The surface covered by this nanobody was a patch of Squamosa promoter-binding protein 15 where helix, strand and loop came together, mixing charged side chains with hydrophobic ones. Every structure and binding effect I describe was predicted by computation, and none was measured.

The target sequence, possibly a single domain of the protein, was: MSWVANVMISVDAADSATVETLSEWLRTDAPRRARPDVHGVGFLKLLTSPESNQWGGWKHPECEVWAGALNHADLDALKQRVFEMPWREPNQVQLLVMDQEEGFFRMWMIRGGELRQFAPLQPNEEDEGFYLG

The starting nanobody was: ELQLVESGGGLVQAGGSLTVSCAASGFTFGITTMGWSRQAPGKERELVAAINDDGKTNYADTVKGRFTISRDNAKNTLYLQMNSLKPEDTAMYYCAAVNSRLEDDDTVFRYYWGQGTQVTVSG

The two are predicted to dock like this:
């Protein structure tokens, strides 16, 4: 049975080598949820380089984004690893994850020395106005 | 009670070497990711090295190849060996331990810091 986490990470260009290290950890060492003795969940690919031709539009991107579809990734392990990396620009780190079971992206950023979630507000389904329209 | 006590800082000439250490207590050291950060006057604190429970390390690009982080789990002690020191390495060096808490059903990660030890590189 597959269990997919769709991951994007946006960083400062000075942190490309740090993302390469994170990507290798994902490939070789990252634990799998439900089977933590099995290591390796995938890797990240740079999408925003001119050579990749993966970022659409008529302009070159002014951001550095890496992405991957990870297999059975343990989300807390991924978050901890991102937090532990020696980012040159921690304020520019944006980790986005859509777990297969959720169907929307959650976002984590490093602020005030902490890795914390910043998610969009969702409609309150108990609010009668939500269902009327 | 969690305590992180750094020692071994001092004055060193450019090109020299120095080892700082951190005595840890009040938590399970062997399963905790540890690190070193530094803060120079007027600058933001930066993480320079980290080592996880299985001994894997990460280094900031500014120190890679010159600094070595290590741990002795039997002594609950963290080390940073600094070689080829430059005046730019002058800073207060802080021992760090990764900590986590649940907040609104999400795990929030932060560092606990020690009091720091001053490293001054002249020349």
């Amino acid at each position: 049975m597959s269990w997919v986490a769709n991951v994007m990470i946006s960083v400062d260009a000075a942190d490309s080598a740090t993302v390469e290290t994170l990507s290798e950890w994902l490939r070789t060492d990252a634990p799998r949820r439900a089977r933590p003795d099995v290591h390796g969940v995938g890797f990240l690919k740079l999408l925003t380089s001119p050579e990749s031709n993966q970022w659409g539009g008529w302009k070159h991107p002014e951001c550095e984004v890496w992405a991957g579809a990870l297999n059975h990734a343990d989300l807390d392990a991924l978050k901890q690893r991102v937090f532990e990396m020696p980012w040159r620009e921690p304020n520019q780190v944006q980790l986005l994850v859509m777990d297969q079971e959720e169907g929307f992206f959650r976002m984590w950023m490093i602020r005030g020395g902490e890795l914390r979630q910043f998610a969009p507000l969702q409609p309150n389904e108990e609010d009668e106005g939500f269902y009327l329209g | 009670e969690l305590q992180l006590v750094e020692s071994g800082g001092g004055l060193v000439q450019a090109g020299g070497s120095l080892t700082v250490s951190c005595a840890a207590s009040g938590f399970t050291f062997g399963i905790t990711t540890m690190g070193w950060s530094r803060q120079a006057p007027g600058k933001e604190r930066e993480l320079v090295a980290a080592i996880n429970d299985d001994g894997k390390t990460n280094y900031a690009d500014t120190v890679k190849g010159r600094f070595t982080i290590s741990r002795d789990n039997a002594k609950n002690t963290l080390y940073l060996q600094m070689n080829s020191l430059k005046p730019e390495d002058t800073a207060m060096y802080y021992c760090a331990a990764v900590n986590s808490r649940l907040e609104d059903d999400d795990t929030v990660f932060r560092y606990y810091w020690g009091q720091g030890t001053q490293v001054t590189v002249s020349g």

Residues were numbered sequentially along each chain, without an antibody scheme. Each candidate was made from, and compared with, the best design so far, which I call the reference.

We began with N52S+D106M+T107D. The binder's Asn52, in CDR2, grazed target Arg81. In CDR3, Asp106 formed a salt bridge with target Lys79 and a hydrogen bond with Trp108, while Thr107 hydrogen-bonded to target Asp76 and, through its backbone, Lys79. The candidate ranked far lower, with no reliable pose. Losing a salt bridge and placing an acid near Asp76 could both have hurt.

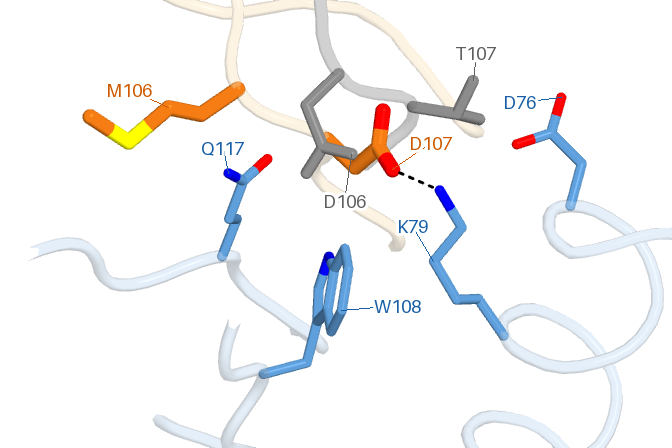
T107D and D106M are shown with old side chains in gray, new ones in orange, and target Asp76, Lys79, Trp108 and Gln117 in blue. Here and below, any dashes link polar atoms that lie close in one sampled model; only those that persist from model to model count as bonds in the text.

In Y59P+T107N+Y111R, Thr107 changed along with CDR2's Tyr59, which brushed target Pro86, and CDR3's Tyr111, which lay against target Phe83. This came out far behind in the prediction. The binder could not be placed confidently, and no single mutation could be blamed.

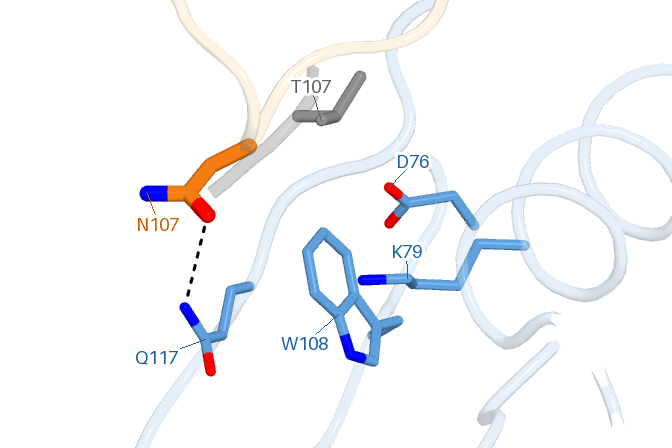
T107N is shown with target Asp76, Lys79, Trp108 and Gln117.

F109Y altered a CDR3 ring nestled among target Lys79, Gln80, Phe83 and Leu115, at a residue whose backbone hydrogen-bonded to that of Leu115. It ranked far lower, and its pose was uncertain. Tyrosine adds only a hydroxyl, so the pocket probably lacked room or a partner for that group.

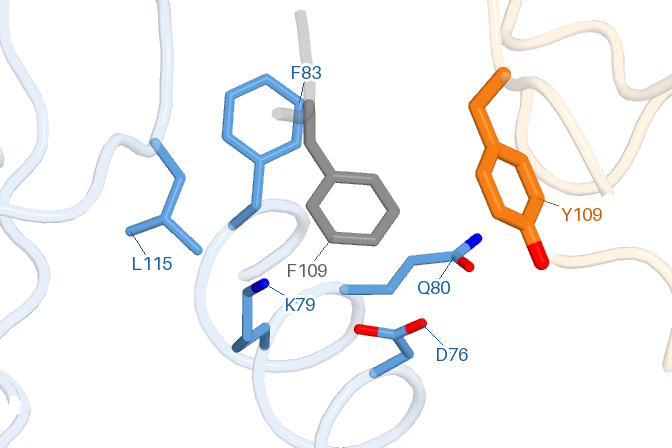
F109Y is laid onto the reference pose, among target Lys79, Gln80, Phe83 and Leu115.

Y111V replaced the binder's ring resting on target Phe83 with a small branched side chain. The prediction put it far behind, without a dependable pose. Valine is hydrophobic, but it was likely too short to cover Phe83.

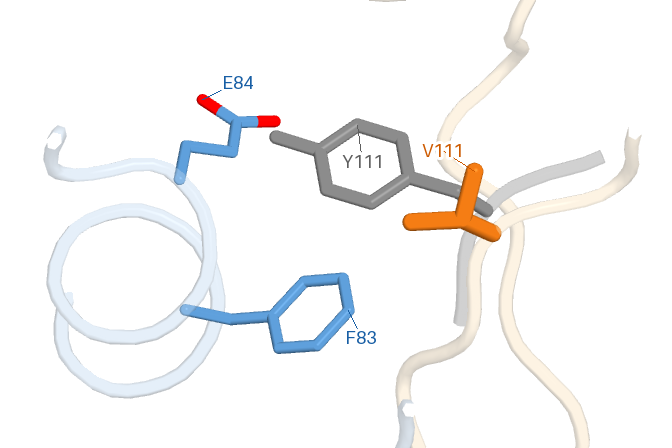
Y111V appears beside target Phe83 and Glu84.

F109N put an amide where the binder's phenylalanine spanned the target's helix and strand, from Lys79 to Leu115. The candidate ranked far lower. No clear binding mode emerged, plausibly because a small polar group could not replace the ring's nonpolar packing.

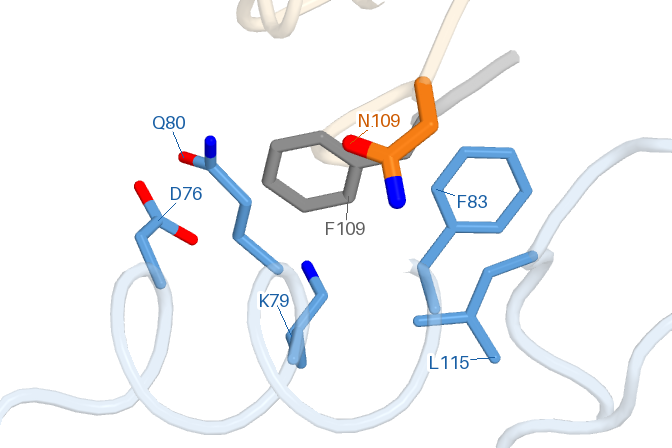
F109N is superimposed on the reference pose, with target Lys79, Gln80, Phe83 and Leu115.

Y111F removed the hydroxyl from the binder's ring against target Phe83. It ranked higher and became the reference. Phe111 kept the same partner, so the contacts alone did not explain the gain, though a wholly nonpolar ring may have suited that spot better.

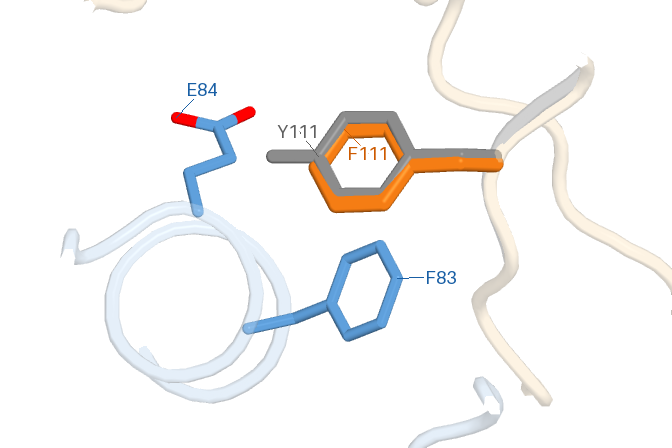
Y111F is drawn with target Phe83 and Glu84.

With Phe111 carried forward, V98Y+F109V+R110H changed CDR3 at Val98, which touched target Phe83, at Phe109 in its pocket, and at Arg110, which leaned on target Glu114. It fell far behind in the prediction and had no trustworthy pose. Losing the Phe109 ring was a likely contributor, given the earlier single mutations there.

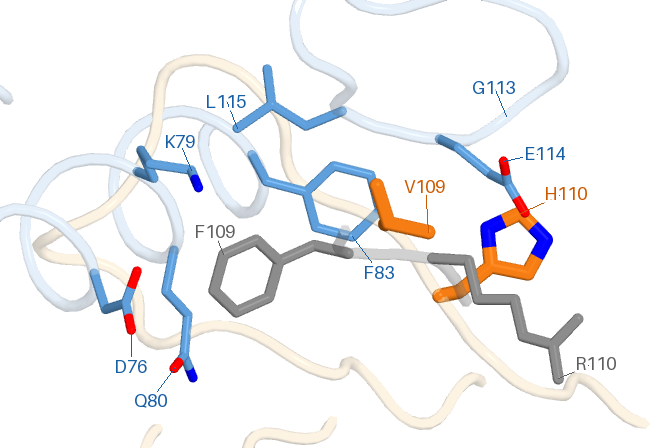
F109V and R110H are laid onto the reference pose, near target Lys79, Phe83, Glu114 and Leu115.

D106M then came alone. In the reference, Asp106 paired with target Lys79, hydrogen-bonded to Trp108 and the backbone of Gln117, and packed against both. The candidate ranked far lower, its placement unresolved. Methionine offers neither the charge nor comparable hydrogen bonding, which suggested that this polar network was an anchor.

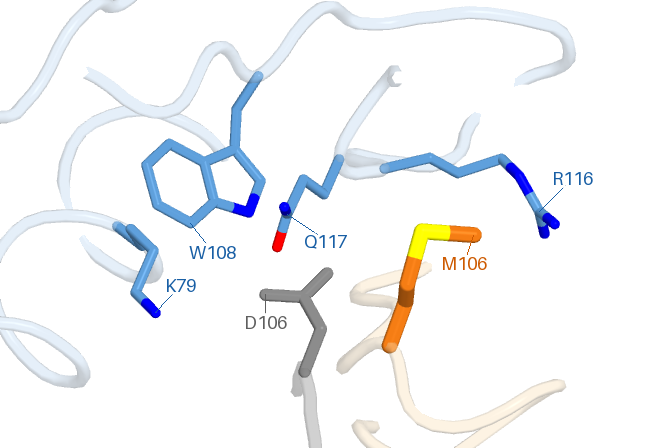
D106M is shown among target Lys79, Trp108, Arg116 and Gln117.

K56T+V98T+R110D altered CDR2's Lys56, salt-bridged to target Asp29, together with the binder's Val98 and Arg110, against target Phe83 and Glu114 respectively. It came out far behind, and the prediction settled on no convincing pose. A lost salt bridge, a hydroxyl beside Phe83 and an acid beside Glu114 were all possible costs.

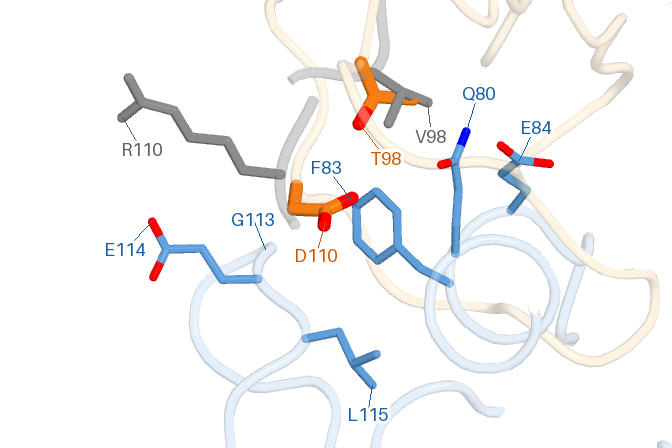
R110D and V98T are overlaid on the reference pose, with target Gln80, Phe83 and Glu114.

F111W enlarged the binder's ring on target Phe83. It ranked about level, so the reference kept Phe111. Tryptophan still met Phe83, but hydrogen bonds from binder Thr33 to target Gln80 and from binder Asp106 to the target's Gln117 backbone disappeared. Those losses may have offset any benefit of a broader ring.

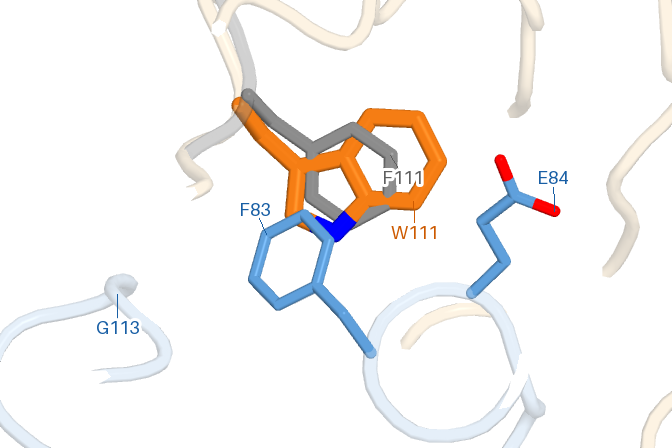
F111W appears with target Phe83, Glu84 and Gly113.

K56T by itself shortened the binder's lysine that lay against target Asp29 and paired with its charge. This ranked lower. Thr56 only skimmed target Arg81, so the missing salt bridge was the likely cost. The drop was smaller than for K56T+V98T+R110D, implying that at least one of the other mutations had added harm.

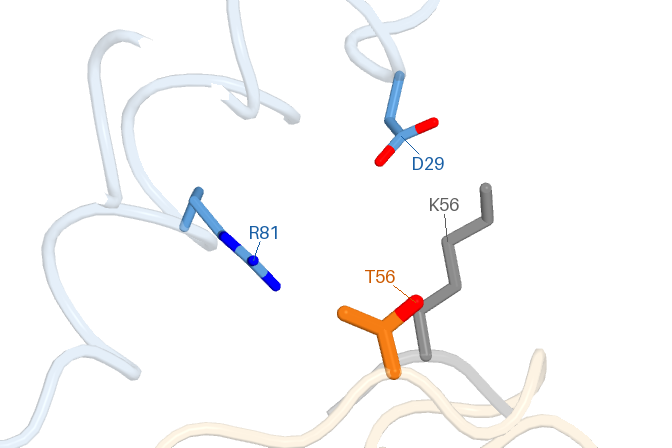
K56T is drawn with target Asp29 and Arg81.

N58D turned an amide into an acid where CDR2 rested on the target's loop residues Met85 and Pro86. The prediction left it far behind, with no reliable arrangement of the chains. The shape hardly changed, so the likely problem was a negative charge against nonpolar residues and near target Glu84.

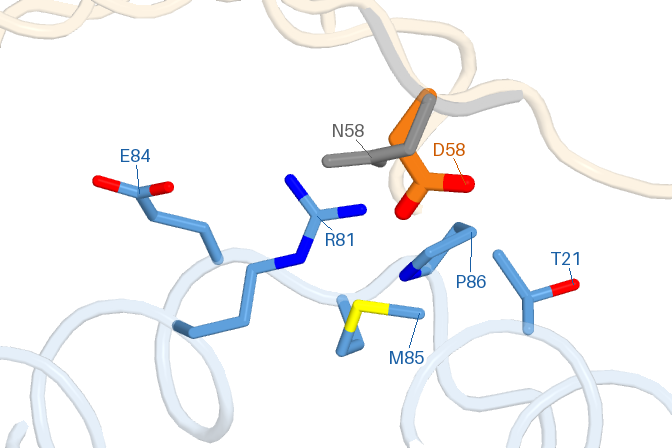
N58D is laid onto the reference pose, beside target Glu84, Met85 and Pro86.

V108L lengthened a CDR3 side chain that sat against target Glu114. It ranked far lower and could not be positioned with confidence. Both residues are hydrophobic, so the difference may have been leucine's bulk, or valine's preference for an extended backbone beside the target's strand.

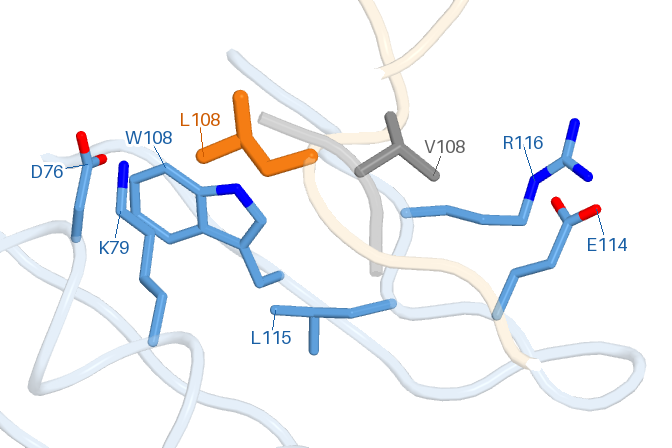
V108L is shown near target Trp108, Glu114, Leu115 and Arg116.

R110S trimmed the binder's arginine, which in the reference touched target Glu114 without the salt bridge it had made in the starting design. The candidate came out ahead in the prediction and became the reference. Ser110 still touched Glu114, leaving the gain unexplained by contacts. Perhaps a small neutral side chain eased crowding.

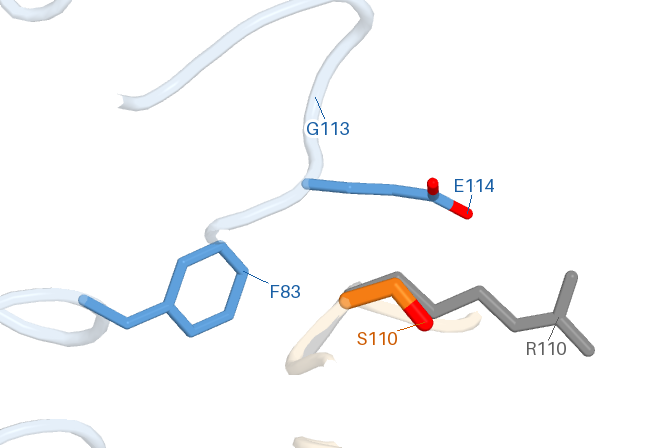
R110S appears with target Phe83, Gly113 and Glu114.

On top of Phe111 and Ser110 came N52D+T57P+N99R, at two CDR2 positions and one in CDR3, none in persistent contact with the target in the reference. It ranked higher, and all three mutations were carried forward. Asp52 formed a salt bridge with target Arg81, while Pro57 and Arg99 made no lasting contact. The new charge pair was a plausible reason, but it was never isolated, and the others could have influenced loop shape.

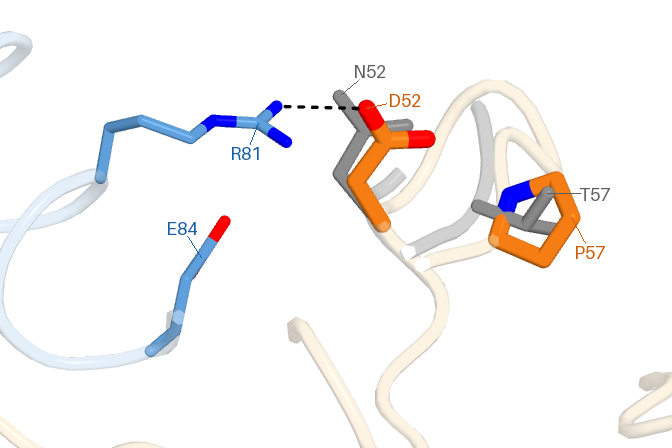
N52D and T57P are drawn with target Arg81 and Glu84.

Y59I+R101S+D106N changed the binder's Tyr59, lightly touching target Pro86; CDR3's Arg101, paired with target Glu114 but near the like charge of Arg116; and Asp106, in its network with target Lys79, Trp108 and Gln117. It ranked far lower. Ile59 still brushed Pro86, Ser101 had no steady partner, and Asn106 merely rested against Gln117. Binder Thr107 lost its backbone hydrogen bond to Lys79, while binder Leu47 and Ala60 gained contacts with target Glu84 and Pro86, respectively. The lost salt bridges and hydrogen bonds probably outweighed that packing, consistent with D106M.

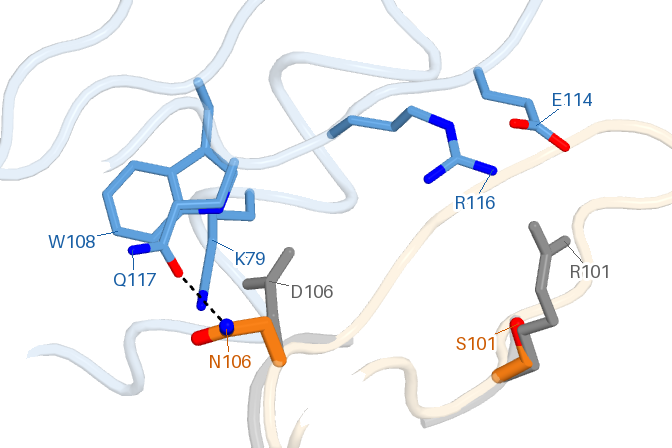
D106N and R101S are shown with target Lys79, Trp108, Glu114, Arg116 and Gln117.

The best design overall therefore carried N52D+T57P+N99R+R110S+Y111F. It ranked far higher than the start, and its interface was predicted with confidence.

Its sequence was: ELQLVESGGGLVQAGGSLTVSCAASGFTFGITTMGWSRQAPGKERELVAAIDDDGKPNYADTVKGRFTISRDNAKNTLYLQMNSLKPEDTAMYYCAAVRSRLEDDDTVFSFYWGQGTQVTVSG

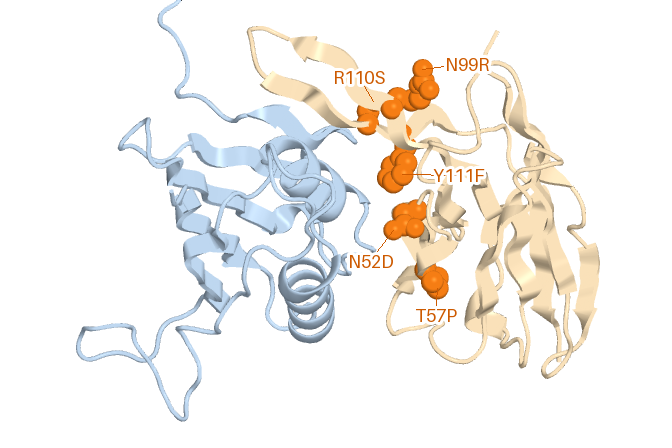
The whole final complex has the target in pale blue and the binder in pale orange, with side chains that differ from the start as orange spheres.

So what did this target want from a binder? The predictions favored an interface carried by CDR3, with phenylalanine at 109 between the target's helix and strand, aspartate at 106 facing target Lys79 and Trp108, and a compact valine at 108. Against target Phe83, binder position 111 did best with an aromatic ring lacking a hydroxyl, either phenylalanine or tryptophan, and at 110 serine was preferred to arginine. The binder's Val98, Arg101 and Thr107 also made contacts, but were never changed alone.

In CDR2, the predictions favored lysine at 56 opposite target Asp29, neutral asparagine at 58 against the target's loop, and, as part of a group of mutations, aspartate at 52 opposite target Arg81. They argued against polar side chains at 109, a small one at 111, extra length at 108, an acid at 58, and removing the charge at 56 or 106.